The target is the ribosomal silencing factor RsfS from Mariprofundus erugo. Its binding site spans a largely hydrophobic set of strands, a helix near the C-terminus and neighboring loops that carry charged side chains.

Target sequence: MAKDQEILEELTTAVVEALEDKKATDLLVIDVRGRCDFTDRFVLASGRSDRQLKALAQSVSEVAHRYTLPAKIEGLDAAEWLLIDLGDLVVHLFLPEVRESFQLERLWAAPAGAKSAL

The binder is a nanobody (VHH), which starts as: QVQLVESGGGLAKPGGSLRLSCVATGTGFFILVSGWYRQAPGKDRELVAEINALGNTNYADSVKGRFTISRDDAKNAVYLQMSDLKSEDTAVYYCNILVVRKSGDPLSLGTYWGQGTRVTVSS

A model of the two together, with the target as the first chain:
Amino acid sequence: MAKDQEILEELTTAVVEALEDKKATDLLVIDVRGRCDFTDRFVLASGRSDRQLKALAQSVSEVAHRYTLPAKIEGLDAAEWLLIDLGDLVVHLFLPEVRESFQLERLWAAPAGAKSAL
Amino acid sequence: QVQLVESGGGLAKPGGSLRLSCVATGTGFFILVSGWYRQAPGKDRELVAEINALGNTNYADSVKGRFTISRDDAKNAVYLQMSDLKSEDTAVYYCNILVVRKSGDPLSLGTYWGQGTRVTVSS
Repeated sequence: MAKDQEILEELTTAVVEALEDKKATDLLVIDVRGRCDFTDRFVLASGRSDRQLKALAQSVSEVAHRYTLPAKIEGLDAAEWLLIDLGDLVVHLFLPEVRESFQLERLWAAPAGAKSAL
Repeated sequence: QVQLVESGGGLAKPGGSLRLSCVATGTGFFILVSGWYRQAPGKDRELVAEINALGNTNYADSVKGRFTISRDDAKNAVYLQMSDLKSEDTAVYYCNILVVRKSGDPLSLGTYWGQGTRVTVSS
């Protein structure tokens, strides 16, 4: 396992902690290595308002600065679905209404205790 | 940028099988959610099956136990295995994907539809 994987785990932990500190809900980490050609991992979370989404995004950007990473935020216009590109990690932030309108609620509907074999 | 190519439709007899394929062409995207929808003449388009990036599936009640959706991220492909076909399954079937894209900077979200593939089930 390369040092880059170790750094990714540290970054993921820091991002998740920052999101939890700002009261994000429905946190989900998805490994996309071998399935996505531009990043290795997604972190998804929900906020209750556009103001909270912006605060969550700012908190993630502060983590990125600690790791000397760019943090490019997309979707700030509508503040309904934000994408934050940290390179090997991409963070997705949603309002619950947006999850429903894009039929995304089932991303979090995995059976309790079950894991995909793949 | 992202285009969907659907195939596998055609004529089947009741009780028969067909396999629909939807291949997303291009690079720099990841499929978050994909699904098959269908529209019969004179009816509204309806969800048939969907599968997300974790492999969780959802099926219309009318096809549960007969249809299976799957995905292959290495090929950016989505499949619908249709078994025990009935005349009521006659429709144009459309593939739909929701993707996150990085075809340049910055990232963006996109929803894409195929042009449809016709399935006809008759004796």

All structures and binding outcomes here are computed predictions, not laboratory measurements. Residues are numbered sequentially along each chain, not by an antibody scheme. Substitutions are always in the binder, and each mutant is made from and compared with the parent, the best design so far.

## Mutant 1: L54F+V100W

In CDR2, L54 rests on target L28 and I30; in CDR3, V100 meets target F38, F42 and H92. Predicted affinity decreases. F54 keeps the same partners, while W100 trades target F38 for L44 and F94. Added bulk may fit poorly, but either substitution could be responsible.

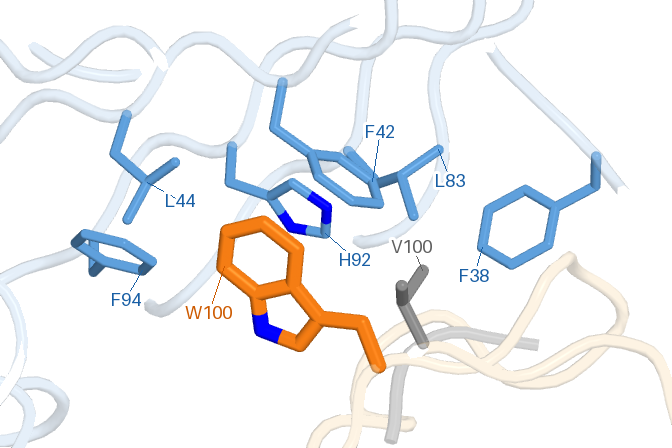
V100W, with the old side chain gray, the new one orange, and target F38, F42, L44, H92 and F94 blue. These views use one predicted model apiece and draw its polar contacts as dashes; some don't hold up in repeat predictions, and the text doesn't count them.

## Mutant 2: L98F

L98 in CDR3 lies against target F102 and L104. The mutant scores level with the parent, which is retained. F98 keeps these contacts and adds target W81, suggesting room for a ring but little benefit from one.

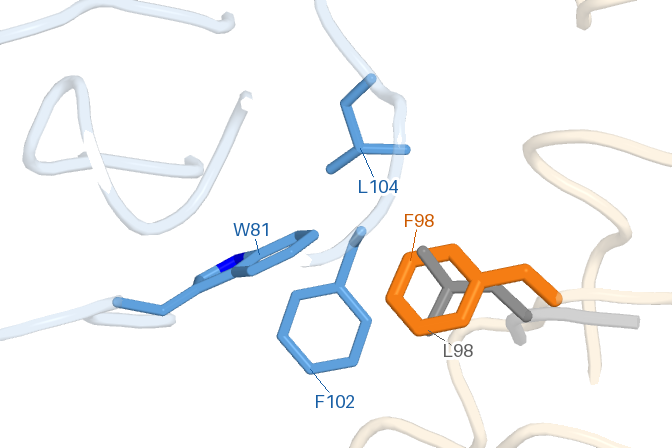
L98F with target W81, F102 and L104.

## Mutant 3: F30L+K102R

F30 in CDR1 nestles among target V32, R35, C36 and F42. K102 in CDR3 touches target F38 and forms a salt bridge with target D85. The predicted loss is large. The binder cannot be placed reliably, so contacts cannot identify the cause.

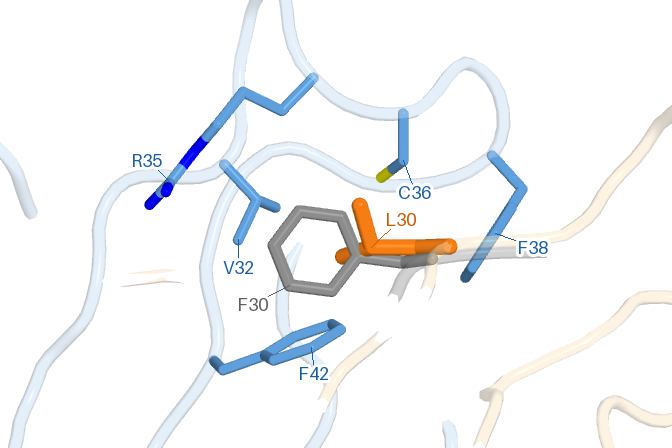
F30L with target V32, R35, C36 and F42.

## Mutant 4: N52Y+V100G

N52 in CDR2 hydrogen-bonds to the backbone of target R106 and touches target L107; binder V100 contacts target F38, F42 and H92. Predicted affinity is essentially unchanged, and the parent stays. Both new residues only graze the target. The binder shifts, losing some contacts but linking its Y37 to target R106 and its R101 to target E74, which may compensate.

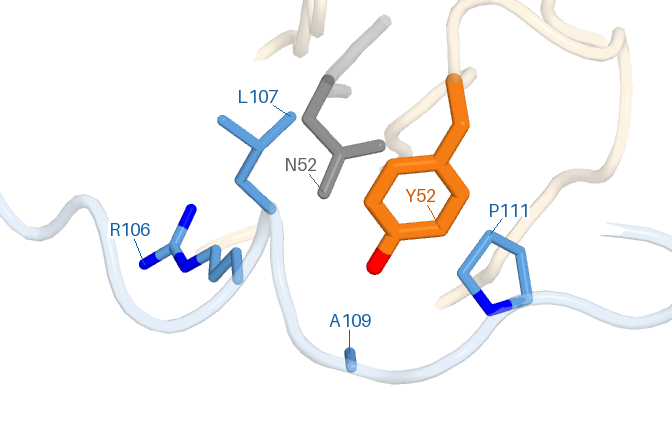
N52Y with target R106, L107 and A109.

## Mutant 5: N58Q+D105M

N58 in CDR2 has no stable partner, while D105 in CDR3 forms a salt bridge with target K72. The predicted effect is neutral, and neither substitution is kept. Q58 reaches target R106 and M105 makes no lasting contact, so the bridge seems dispensable or its loss is offset.

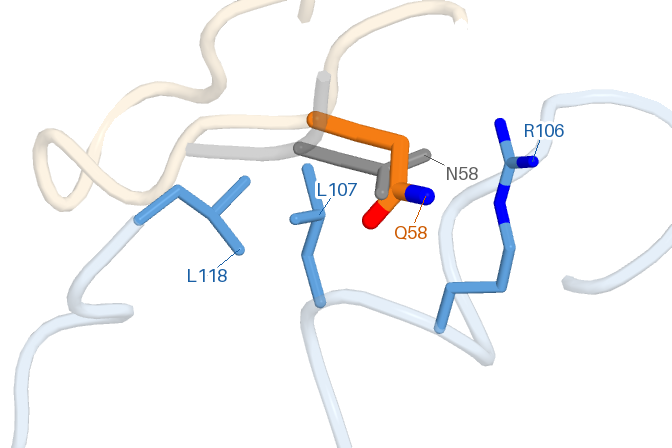
N58Q with target R106, L107 and L118.

## Mutant 6: F30W

Binder F30, which contacts target V32, R35, C36 and F42, is now changed alone. Predicted affinity decreases sharply. No dependable pose emerges; the larger indole ring probably does not fit where phenylalanine does.

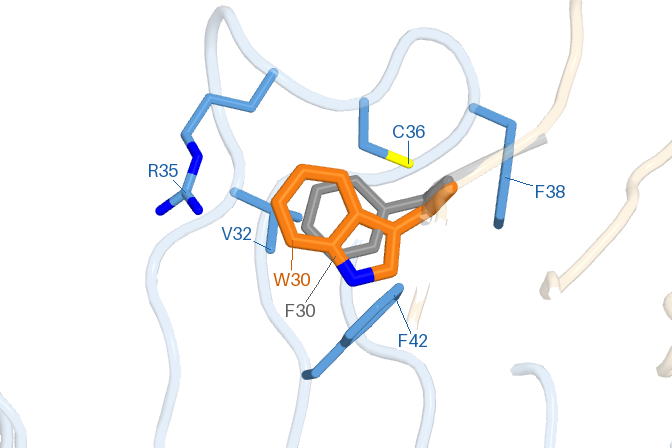
F30W with target V32, R35, C36 and F42.

## Mutant 7: V100K

Binder V100 sits against target F38, F42 and H92. The mutant scores far below the parent. Its placement is uncertain, but burying a charge among these rings is likely to be costly.

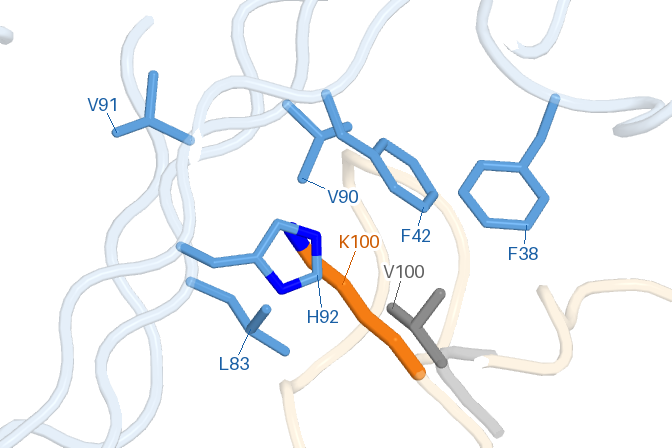
V100K laid onto the parent's pose, with target F38, F42 and H92.

## Mutant 8: N52F+S108I

Binder N52 bonds to the backbone of target R106 and contacts target L107; S108 in CDR3 only brushes target L83. The predicted effect is strongly negative. F52 lies against target R106 and L107, and I108 remains peripheral. Phenylalanine cannot supply the hydrogen bond, but binder N56 takes it over, so the contacts leave this loss unexplained.

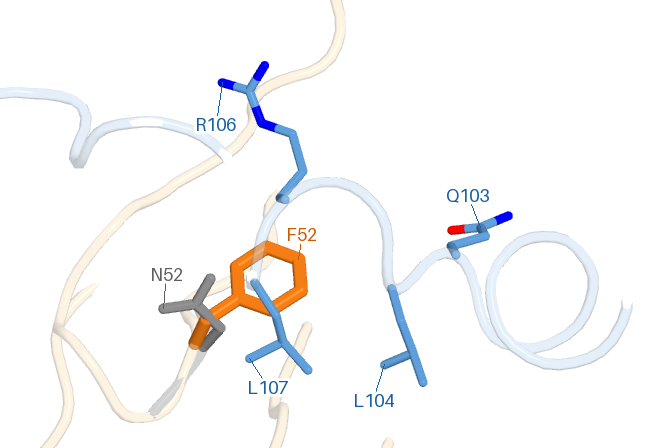
N52F with target Q103, L104, R106 and L107.

## Mutant 9: F30P+L32T

In CDR1, F30 contacts target V32, R35, C36 and F42, and L32 also leans on target F42. The mutant greatly underperforms in silico, with no reliable pose. Lost hydrophobic surface or a loop distorted by proline could be responsible.

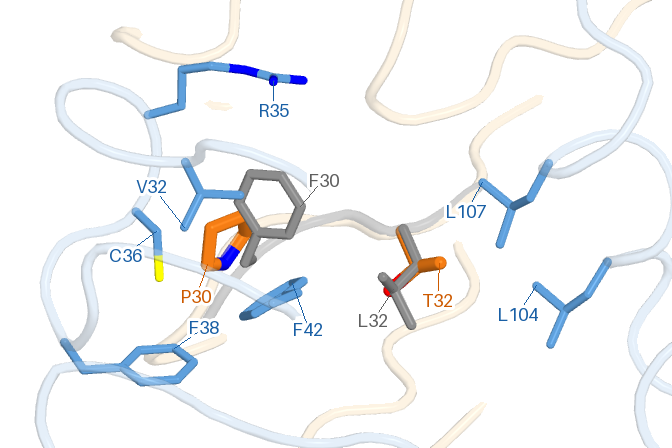
F30P+L32T laid onto the parent's pose, with target V32, R35, C36 and F42.

## Mutant 10: K102Y+T111A

Binder K102 touches target F38 and pairs with target D85, while T111 in CDR3 skims target F102. The result is a predicted loss. Y102 retains target F38 but replaces the salt bridge with a hydrogen bond, A111 stays marginal, and binder V100 loses target F42. The missing charge may matter, though it is not tested alone.

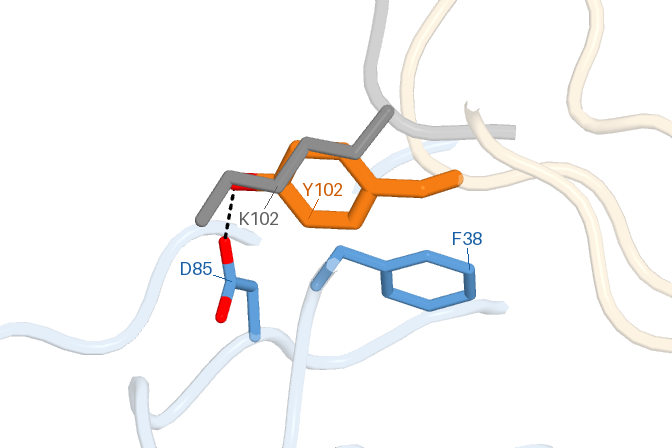
K102Y with target F38 and D85.

## Mutant 11: N52S+L107F

Binder N52 engages target R106 and L107. The binder's own L107, in CDR3, covers target F38, L83, D85 and V90. Predicted affinity increases, and this mutant becomes the parent. S52 keeps target L107 without the backbone bond, F107 moves to target W81, and binder N56 gains target A109. Aromatic packing may help, but neither substitution can be credited separately.

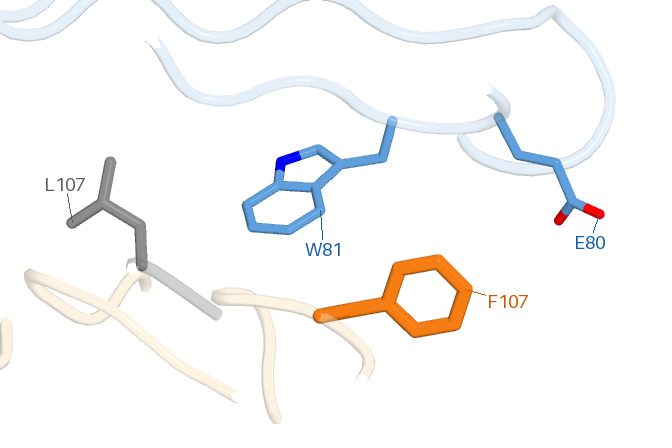
L107F, with the old binder laid onto the new pose, beside target E80 and W81.

## Mutant 12: A53D

The backbone of A53 in CDR2 hydrogen-bonds to target R35. A large predicted loss follows the substitution. D53 keeps that bond and adds a salt bridge to the same arginine, yet binder G28, S52 and L54 lose their contacts with target D37, L107 and L28, respectively. Accommodating the carboxylate apparently costs more than the bridge returns.

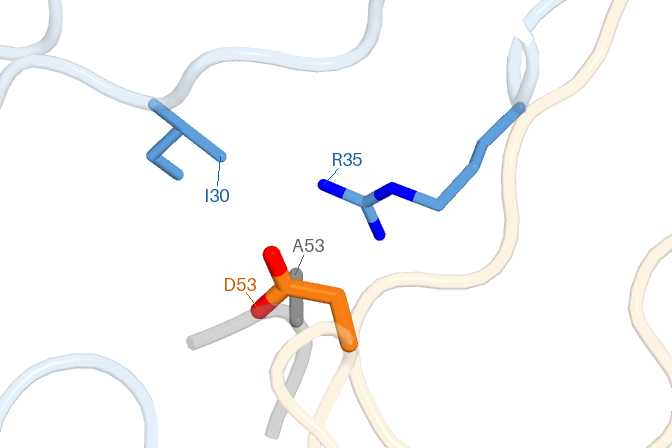
A53D with target I30 and R35.

## Mutant 13: V100L

In the current parent, V100 touches target F42 and H92. The mutant outperforms that parent in silico and replaces it. L100 contacts target F38 and L76, and the pose shifts: binder F30 gains target F38, binder F30 and L32 reach target W108, and some contacts disappear, including that of binder F107 with target W81. The longer aliphatic side chain seems to reseat the whole interface favorably.

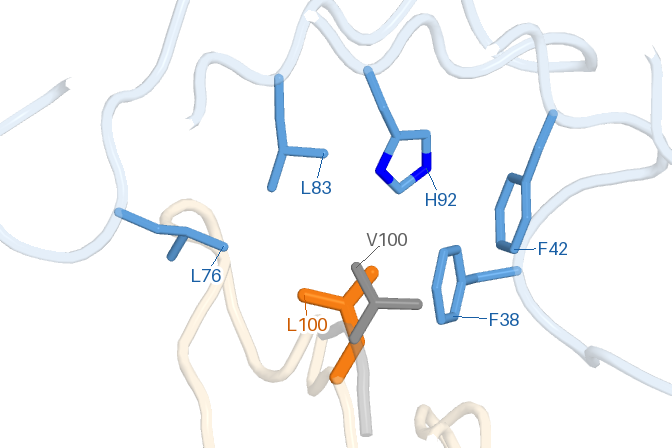
V100L with target F38, F42, L76 and H92.

## Mutant 14: L32A+F107Y

Binder L32 now meets target W81, L107 and W108. Binder F107 lies on target F38, E74, L83, D85 and V90, with a backbone hydrogen bond to E74. The predicted effect is negative. In a shifted pose, A32 keeps only target L107, and Y107 has no steady partner. Either the shortened side chain or the cost of burying a hydroxyl could explain this.

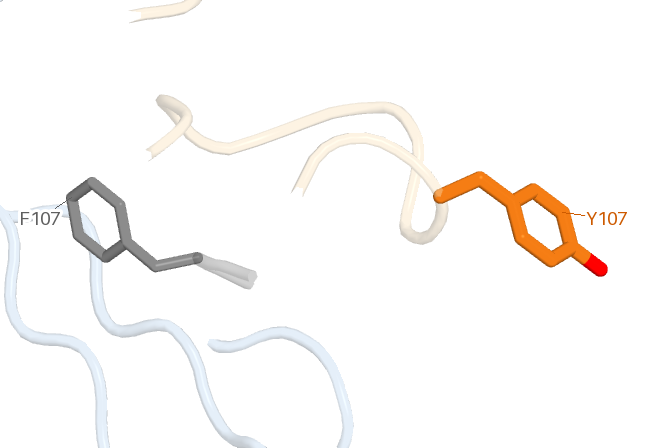
F107Y, with the old binder laid onto the new pose and no target residue near enough to draw.

## Mutant 15: F30I+L54K

Binder F30 contacts target V32, R35, C36, F38, F42 and W108; binder L54 contacts target I30, W108, A109 and A110. Predicted affinity decreases steeply, and no trustworthy pose remains. Removing the ring and putting a charge against a nonpolar surface are both plausible causes.

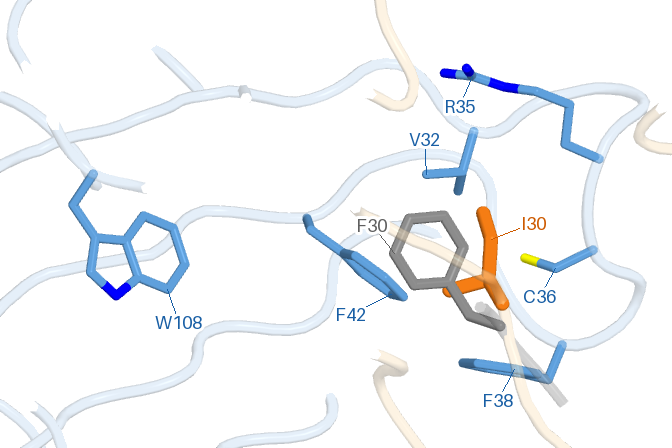
F30I with target V32, R35, C36, F38, F42 and W108.

## Mutant 16: S52N+D105G

Binder S52 hydrogen-bonds to the backbone of target A109, and binder D105 pairs with target K72. The mutant scores above the parent, and both substitutions are carried forward. The restored N52 bonds to the backbone of target R106, L107 and A109. G105 has no stable contact, while binder K102 gains a salt bridge to target E74. The amide may suit this pose better than the original one, although glycine's flexibility could also contribute.

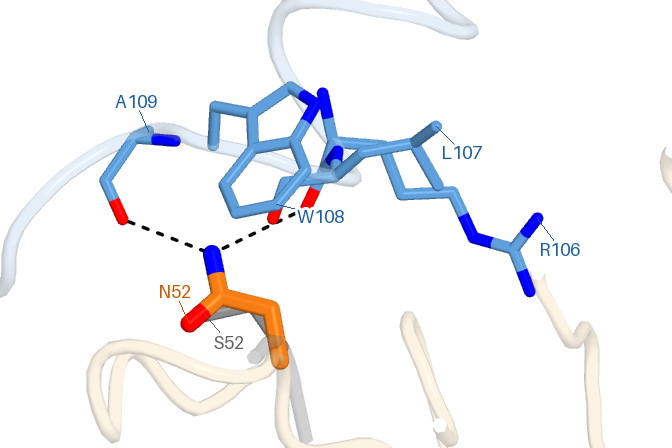
S52N with target R106, L107, W108 and A109.

## Mutant 17: N56F+F107M

N56 in CDR2 lies along target A109, A110 and P111; binder F107 engages target F38, E74, L83, D85 and V90. The mutant underperforms by a wide margin in silico. F56 retains only target A109, M107 loses target E74 and D85, and binder L32 and L54 release target W108. These losses probably outweigh the packing gained elsewhere, though neither substitution is isolated.

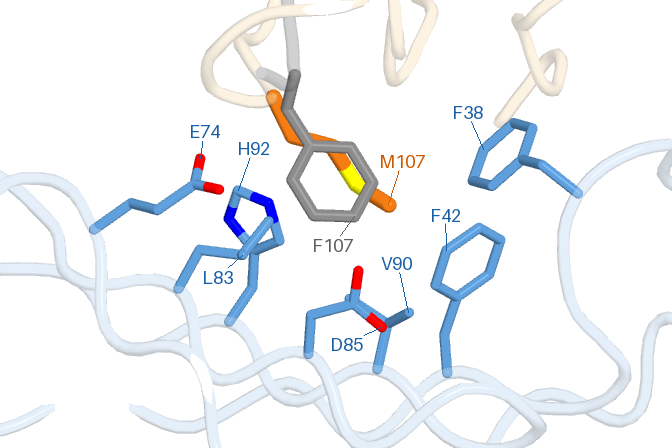
F107M with target F38, E74, L83, D85 and V90.

## What the predictions favor

The best design is mutant 16, which differs from the start by V100L+D105G+L107F. It scores far above the starting nanobody, and its interface is predicted with confidence.

Final sequence: QVQLVESGGGLAKPGGSLRLSCVATGTGFFILVSGWYRQAPGKDRELVAEINALGNTNYADSVKGRFTISRDDAKNAVYLQMSDLKSEDTAVYYCNILVLRKSGGPFSLGTYWGQGTRVTVSS

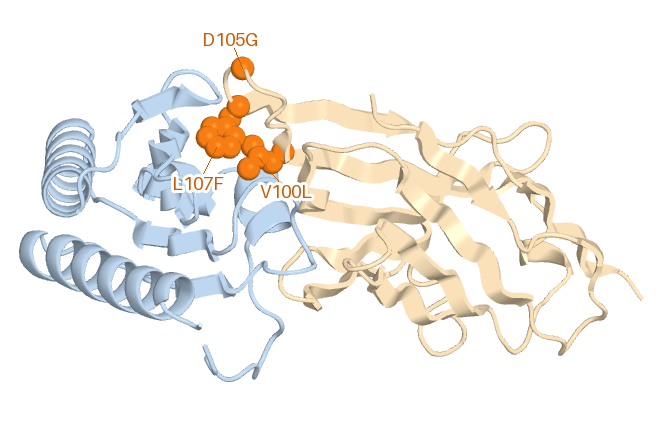
The final complex, with the target pale blue, the binder pale orange and V100L+D105G+L107F as orange spheres.

The predictions favor a hydrophobic interface built from closely fitted side chains. Binder position 30 calls for phenylalanine against target V32, R35, C36, F38 and F42: every mutant replacing it suffers a large predicted loss, although only tryptophan is tested alone. Leucine at binder position 100, beside target F38, is the only isolated predicted gain. Paired substitutions suggest keeping binder F107 over target F38, L83 and V90, and binder L32 and L54 against target W108.

Polar contacts complete the modelled interface. The amide of binder N52 bonds to the target backbone, binder K102 pairs with target E74 and D85, and binder E50 and D73 pair with target R106 and R35, respectively. The acid at binder position 105 appears unnecessary.

The predictions disfavor tryptophan at binder position 30, lysine at 100 and aspartate at 53. An added contact or salt bridge is best judged by what happens to the rest of the interface.